Scientist: The target is a bacterial type II toxin-antitoxin system PemK/MazF family toxin, with the sequence MNDGATDGGGERPAPKGPLPEEKPQRVKPRIIAAPKIRQLYWCDFWRDSQLPEMWKTRPVVVVSYKNALHGPCLVVPTSTDPQDDNRWAYKLSSSVDGQTSWAVCNQPSTIAPSRLSQVRGKIPLVSEADFNEILARLMAWLPKPFDLEK

The starting minibinder is GYDFDLKSPDAYAEEANKLLEQLLAADNDKDFNAVFKRANALYKVIKAKSPGSKELYYIYITFYIQIYLAYRRYIALYH

This is the structural model for those sequences.
Amino acid sequence: MNDGATDGGGERPAPKGPLPEEKPQRVKPRIIAAPKIRQLYWCDFWRDSQLPEMWKTRPVVVVSYKNALHGPCLVVPTSTDPQDDNRWAYKLSSSVDGQTSWAVCNQPSTIAPSRLSQVRGKIPLVSEADFNEILARLMAWLPKPFDLEK
Amino acid sequence: GYDFDLKSPDAYAEEANKLLEQLLAADNDKDFNAVFKRANALYKVIKAKSPGSKELYYIYITFYIQIYLAYRRYIALYH
């Protein structure tokens, strides 16, 4: 039985993404240089987040390499909430903005750098050791993409 | 063509970012699958070269993650 008889001539049309004629606009970045790996930035997450998605403005660790200021970049969010029950979280060895923080490595996101703003002063870096722990958890958390290994 | 014998880690990163933007822009299976095949081919080349280069290792790891997230996003939006 075809319950979509009038929408696309008897077949469900392929989705066109979010509402077809209203692509979001590019937003001018507030940062002036492309974000680099290990850097910490404030990130403005989605206003329509649903828990347990990340929400509000929080620090993120940049994990993608060779980013462009106007291209997408990959980030891992941090949290000041204790993560004792999350095996994918890593407690950072130094505080972030004066607070004990965890990298929540099971919630990586591709974001536009326009969502990023500097923490005050010099751009902080996570240590190389902390960064390696973040990468290890990211790789352990993700299943292999089906076609990437064939 | 599909010859990914590029001359530097920057060139590999540039090509990877280009393919990632195409994956994120695709809104139908034909276009997505064509770019996904190219991205997989580039991923394998970068992976094969990564043991000899810390830069290529970081590019390989992040490209792997970004392809996976783009795939999951595509499925969520269109399937």
């Amino acid at each position: 039985m075809n319950d979509g008889a009038t929408d696309g001539g008897g077949e469900r049309p392929a989705p066109k993404g979010p509402l077809p004629e209203e692509k979001p606009q590019r937003v001018k970045p507030r940062i002036i240089a492309a974000p680099k790996i290990r850097q910490l930035y404030w990130c403005d997450f989605w206003r329509d987040s649903q828990l347990p998605e990340m929400w509000k403005t929080r620090p993120v660790v940049v994990v993608s390499y060779k980013n462009a200021l106007h291209g997408p970049c990959l980030v891992v969010p941090t949290s000041t909430d204790p993560q004792d029950d999350n095996r994918w979280a890593y407690k950072l060895s130094s505080s972030v903005d004066g607070q004990t923080s965890w990298a929540v490595c099971n919630q990586p996101s591709t974001i536009a750098p326009s969502r990023l703003s500097q923490v005050r002063g010099k751009i902080p870096l996570v240590s190389e050791a902390d960064f390696n722990e973040i990468l290890a958890r990211l790789m352990a958390w993700l299943p292999k993409p089906f076609d990437l290994e064939k | 063509g599909y010859d990914f014998d590029l001359k530097s880690p920057d060139a590999y990163a540039e090509e990877a970012n280009k393919l990632l933007e195409q994956l994120l822009a695709a809104d139908n299976d034909k276009d997505f699958n064509a770019v996904f095949k190219r991205a997989n081919a580039l991923y394998k080349v970068i992976k094969a070269k990564s043991p000899g280069s810390k830069e290529l290792y970081y590019i390989y790891i992040t490209f792997y993650i970004q392809i996976y997230l783009a795939y999951r996003r595509y499925i969520a939006l269109y399937h």

Colleague: The structures and effects we discuss are computed predictions, plausible but never verified by measurement.

Scientist: Should the binder mutant with A13D and Y78E bind worse than the starting design, our reference?

Colleague: Yes, it is predicted to bind worse, and no reliable bound arrangement emerges. The binder's A13 rests against the target's K66, while Y78 has no lasting contact. Aspartate may fit poorly in alanine's place, but either swap could be responsible.

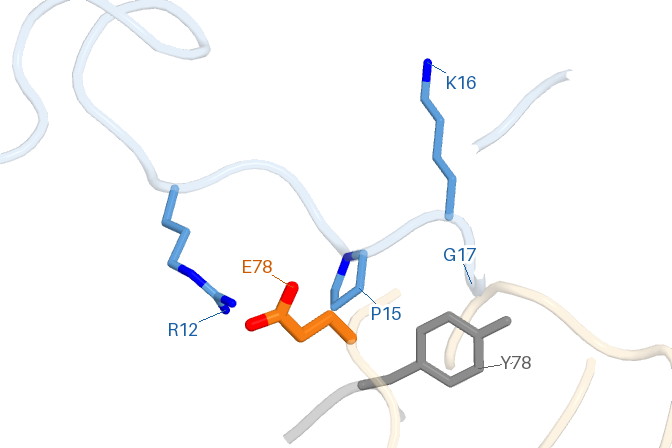
Y78E, with the mutant overlaid on the earlier pose near target R12, P15, K16 and G17, showing the old side chain in gray, the new in orange and target residues in blue. Each close-up shows one of several predicted models, with close polar atoms joined by dashes; the discussion ignores those that don't recur across predictions.

Scientist: What is the expected effect of K7P, F36Y and Y78H?

Colleague: Essentially none, so the reference stays. Binder positions 7 and 78 make no stable target contact before or after. The ring at 36 shifts from target D147 to L148, and binder Y58 loses target I37, apparently at little net cost.

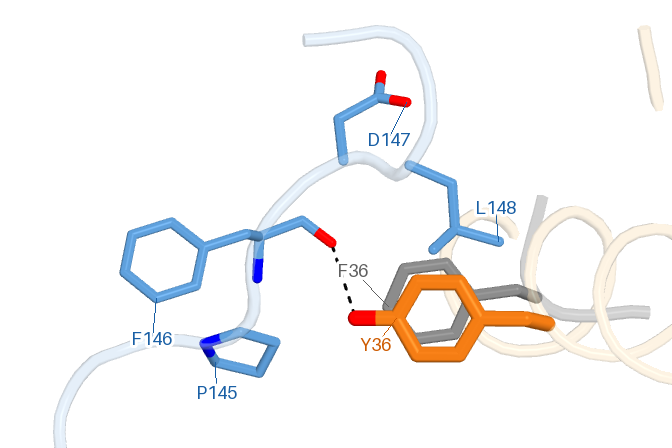
F36Y beside target P145, F146, D147 and L148.

Scientist: Do Y43H and Q66D weaken or strengthen the grip?

Colleague: They weaken it in the prediction, leaving the binder's placement uncertain. Its Y43 only grazes target L148, but Q66 lies against target L74. A shorter, charged side chain beside that leucine is a plausible problem, though the swaps aren't separated.

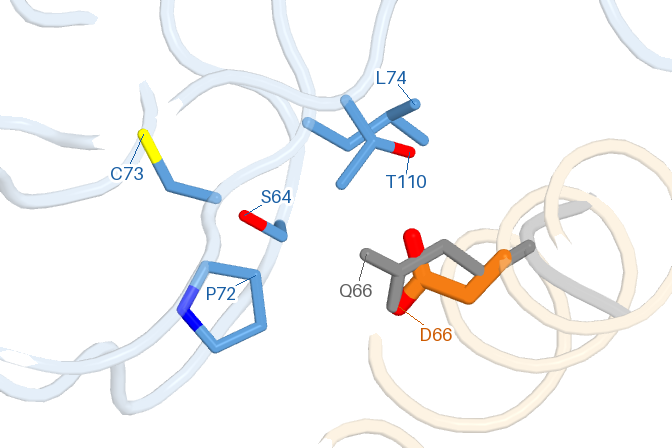
Q66D among target S64, P72, C73, L74 and T110.

Scientist: Does F36Y alone help or hurt?

Colleague: Neither, as modelled, so we leave it out. The ring again trades target D147 for L148, and the added hydroxyl seems to offer no advantage.

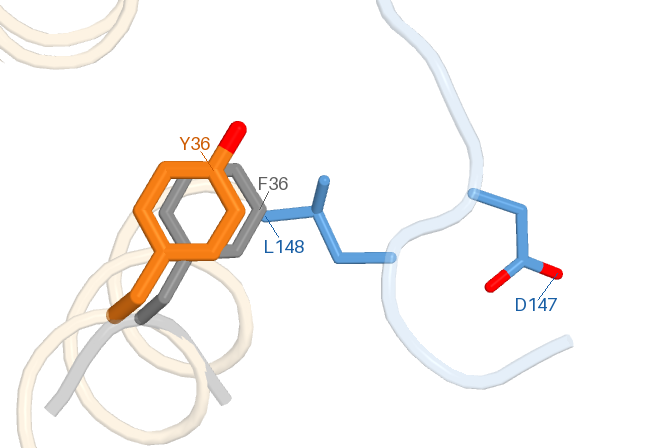
F36Y next to target D147 and L148.

Scientist: Where does N40K fall: stronger binder, weaker binder or no change?

Colleague: Stronger binder, by prediction, and it becomes the reference. In the binder's second helix, lysine keeps asparagine's contact with target L148 and adds a hydrogen bond to the backbone of target K150. Its long stem can lie along leucine while its amine reaches farther, which probably helps. Binder T62 and Y68 also gain target V63 and W141, respectively, while Y64 loses target P145 and its hydrogen bond to the P143 backbone.

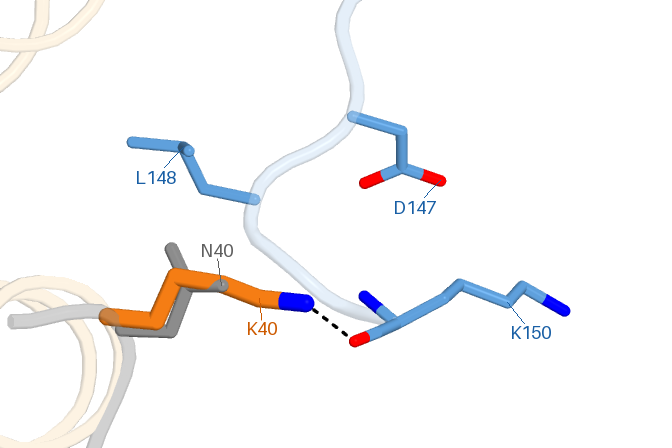
N40K with target D147, L148 and K150.

Scientist: Should K54Y with Y64W bind worse than this reference?

Colleague: Yes, worse is the prediction. Both sit in the binder's third helix. Tyrosine at 54 gives up lysine's salt bridge to target E128. Tryptophan at 64 spreads along target L142 to F146, but loses M139 and tyrosine's hydrogen bond to the F146 backbone. Binder E55 gains a salt bridge to target K66, which apparently cannot make up for the losses.

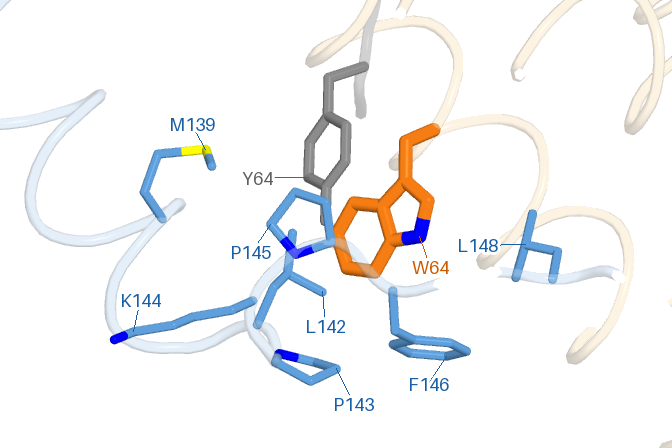
Y64W near target M139, L142 through F146, and L148.

Scientist: What should A13I and Y68L do to binding?

Colleague: They are expected to diminish it greatly, with no dependable pose left. The binder's Y68 covers target W141, L142, P143 and F146, a surface leucine may be too small to span. Isoleucine at 13 could also crowd target K66, so the blame is uncertain.

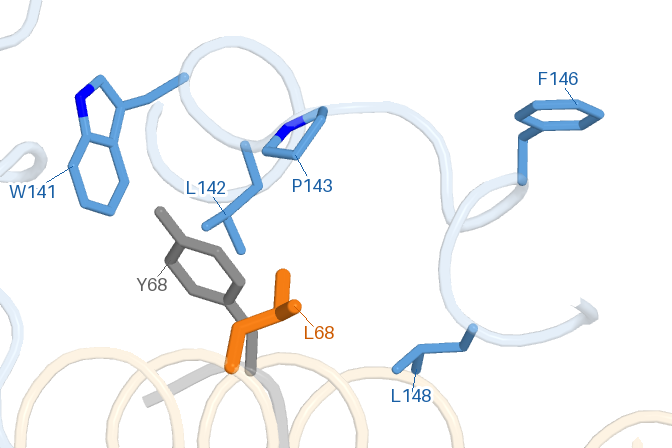
Y68L facing target W141, L142, P143, F146 and L148.

Scientist: Is the grip weaker or stronger with N33D and Y68F?

Colleague: Weaker, according to the prediction. Binder position 33 has no persistent target contact either way. Phenylalanine at 68 keeps target L142 and P143 but loses W141 and F146. Binder F36 and Y71 also lose that F146, and K40 loses its hydrogen bond. Tyrosine's hydroxyl may help organize this loop, although N33D could contribute.

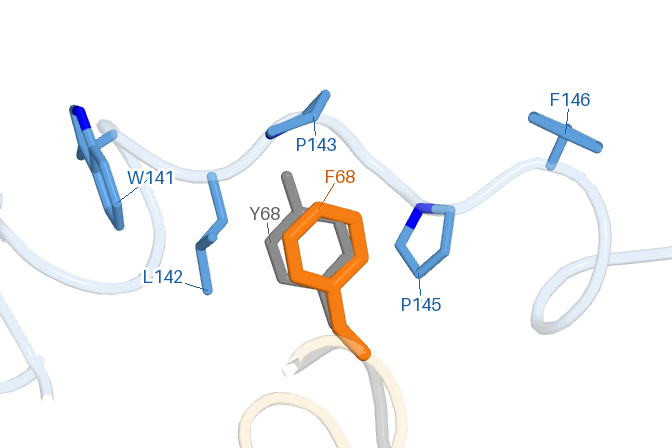
Y68F beside target W141, L142, P143, P145 and F146.

Scientist: Do K54A and Y71F help or hurt?

Colleague: They hurt predicted binding. Alanine at 54 cannot form the salt bridge with target E128, and phenylalanine at 71 loses tyrosine's contact with target F146. Both mutants lacking K54 fare worse, suggesting the charge matters, though each carries another swap.

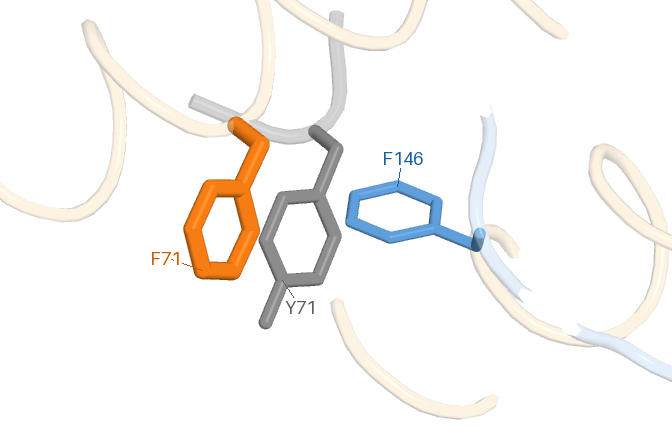
Y71F near target F146.

Scientist: Which bin suits I61H with I67Q: stronger, weaker or unchanged?

Colleague: Weaker in the model, with no trustworthy placement. The binder's I61 meets target M139, and I67 meets target L148. Both swaps put polar groups against greasy side chains, which probably costs hydrophobic packing.

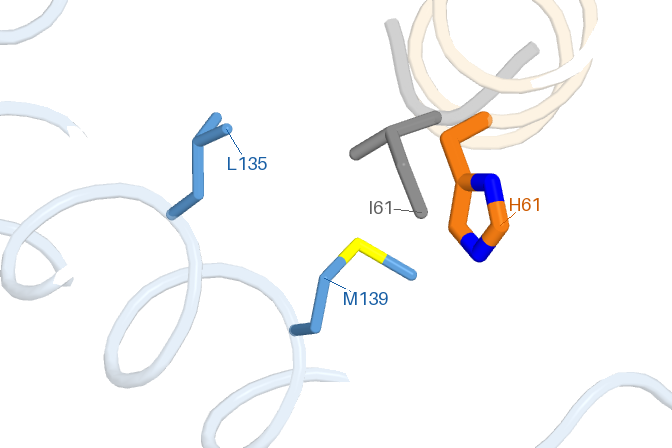
I61H opposite target L135 and M139.

Scientist: Should the I61V and Y64R mutant bind worse than the reference?

Colleague: No, it should bind better, and both swaps carry forward. Valine at 61 keeps target M139 and adds L135, while binder Y60 gains M139. Arginine at 64 loses the packing and hydrogen bond with target F146, but retains M139, L142 and L148, presumably through its flexible hydrocarbon stem. The smaller valine may let the helix settle closer, though neither swap earns separate credit.

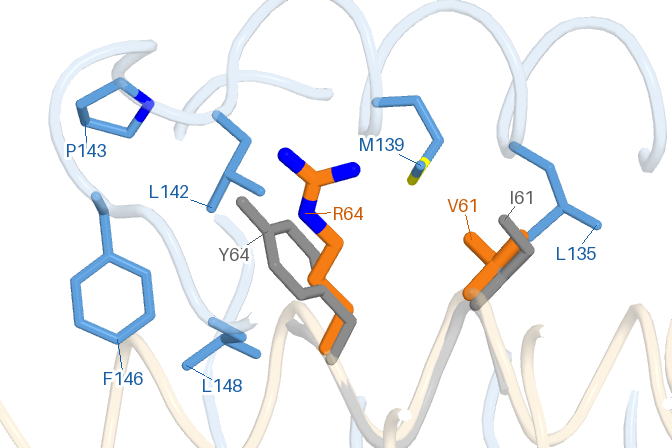
Y64R and I61V with target L135, M139, L142, P143, F146 and L148.

Scientist: What effect is expected from T62N, Q66N and Y71V?

Colleague: Much weaker predicted binding, without a convincing pose. The binder's T62 nestles against target V63, S64 and L74, Q66 also touches L74, and Y71 meets target F146. Asparagine may be too bulky and polar at 62 and too short at 66, while valine removes the ring at 71. Any of these could matter.

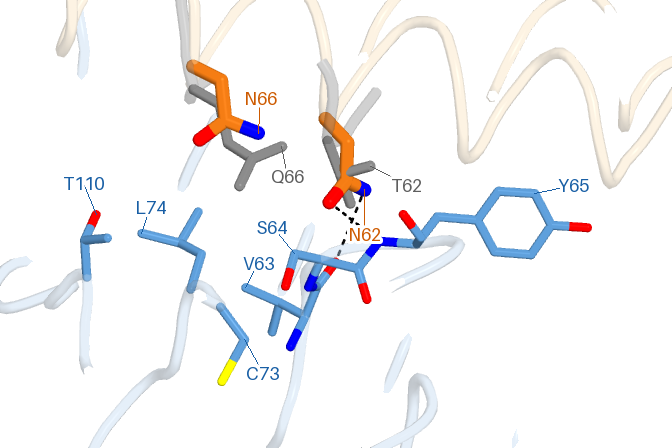
T62N and Q66N among target V63, S64, Y65, C73, L74 and T110.

Scientist: Do L20Y and L69F loosen or tighten the grip?

Colleague: They loosen it greatly in the prediction, and the binder finds no clear seat. Its L20 rests on target P72, and L69 on target P108 and S109. Rigid aromatic rings may overfill spaces that accommodate leucine.

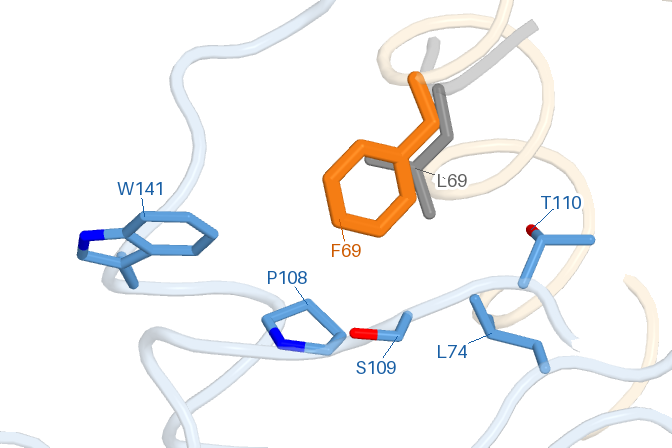
L69F near target L74, P108, S109, T110 and W141.

Scientist: Does combining F36Y, Y58R and V61F help or hurt?

Colleague: It hurts predicted binding badly, leaving no credible pose. Binder F36 touches target F146, and tyrosine there was harmless earlier, so I suspect the other swaps. Arginine at 58 brings charge where tyrosine covers the hydrophobic target residues I37, F131 and L135. Phenylalanine at 61 may crowd target L135 and M139, where valine fits.

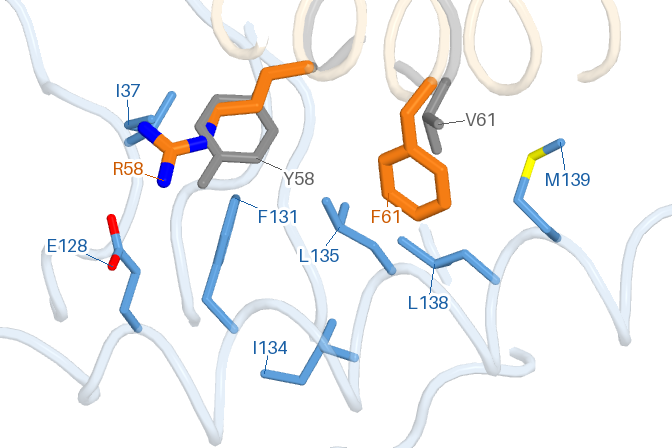
Y58R and V61F, with the mutant overlaid on the earlier pose, near target I37, E128, F131, L135 and M139.

Scientist: How would you sort F36L with I65V: stronger, weaker or no change?

Colleague: Stronger, as computed, making this the reference. Leucine at 36 lets go of target F146. Valine at 65 keeps target L74, P108 and L142 but loses L138, while binder A13 gains target Y65. These contacts don't readily explain the improvement.

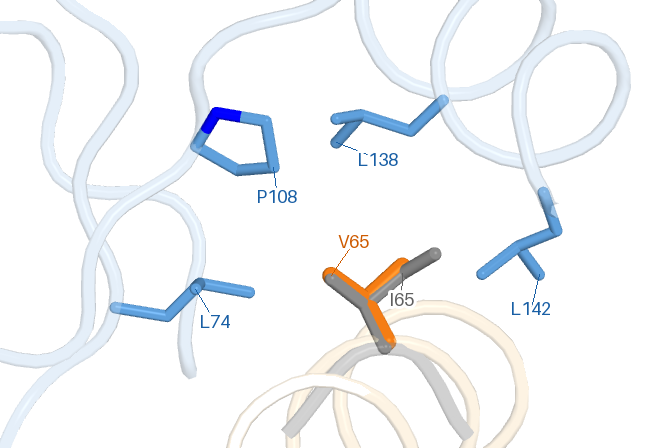
I65V among target L74, P108, L138 and L142.

Scientist: Should E14D, Y60A and T62S bind worse than that reference?

Colleague: No, they should bind far better, and all three are kept. In the binder's first helix, aspartate at 14 preserves glutamate's contact with target K66 and adds a salt bridge. Alanine at 60 gives up target M139, and serine at 62 keeps target V63 and S64 but loses L74. Binder Y57 gains target L135, while K44 and K47 lose target E149 and Y58 loses a hydrogen bond to target E128. Better charge pairing and less crowding may outweigh those losses, but the contributions can't be separated.

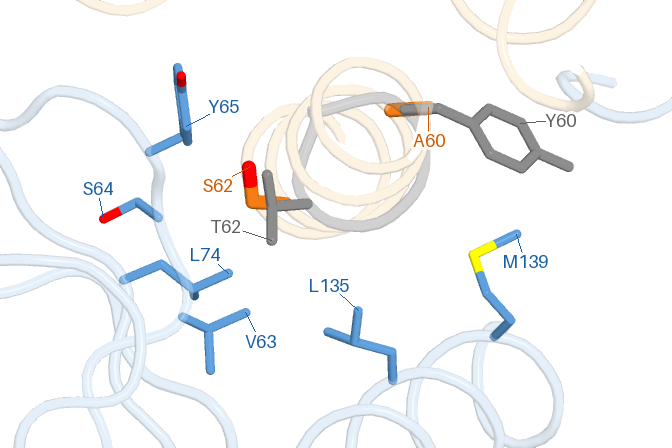
T62S and Y60A near target V63, S64, Y65, L74, L135 and M139.

Scientist: Which design is best overall?

Colleague: That one, with a confidently modelled interface and far better predicted binding than the start. It carries E14D, F36L, N40K, Y60A, I61V, T62S, Y64R and I65V, giving GYDFDLKSPDAYADEANKLLEQLLAADNDKDFNAVLKRAKALYKVIKAKSPGSKELYYIAVSFRVQIYLAYRRYIALYH

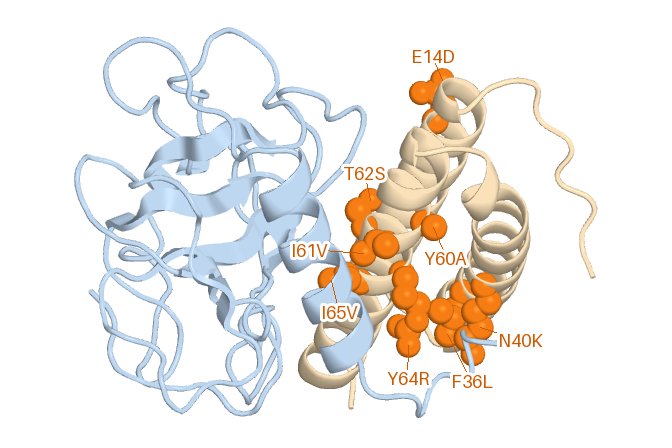
The whole final complex, with the target pale blue, the binder pale orange and side chains that differ from the start as orange spheres.

Scientist: So what does this target want from a binder?

Colleague: The predictions favor a third helix with compact side chains at its center: V61 against target L135 and M139, S62 against V63 and S64, and V65 against L74, P108 and L142. Around these, they favor tyrosine at binder 58 for the target's I37, F131 and L135, and at 68 and 71 for its W141 to F146 stretch. Binder Q66 and L69 cover target L74 and P108, respectively.

At the edges, the favored binder has long, positive side chains: K40 and R64 along target L148, and K54 paired with target E128. Its first helix offers D14 to target K66, a hydrogen bond from N17 to that residue's backbone, a small A13, and leucines at 20 and 24 against target P72.

The predictions disfavor mutants that put larger rings at binder 20, 61, 64 or 69, bring polar groups to 61 or 67, shorten Q66, remove K54 or replace the tyrosines at 58, 68 and 71. Most of that evidence comes from combined swaps, so each individual preference remains an inference.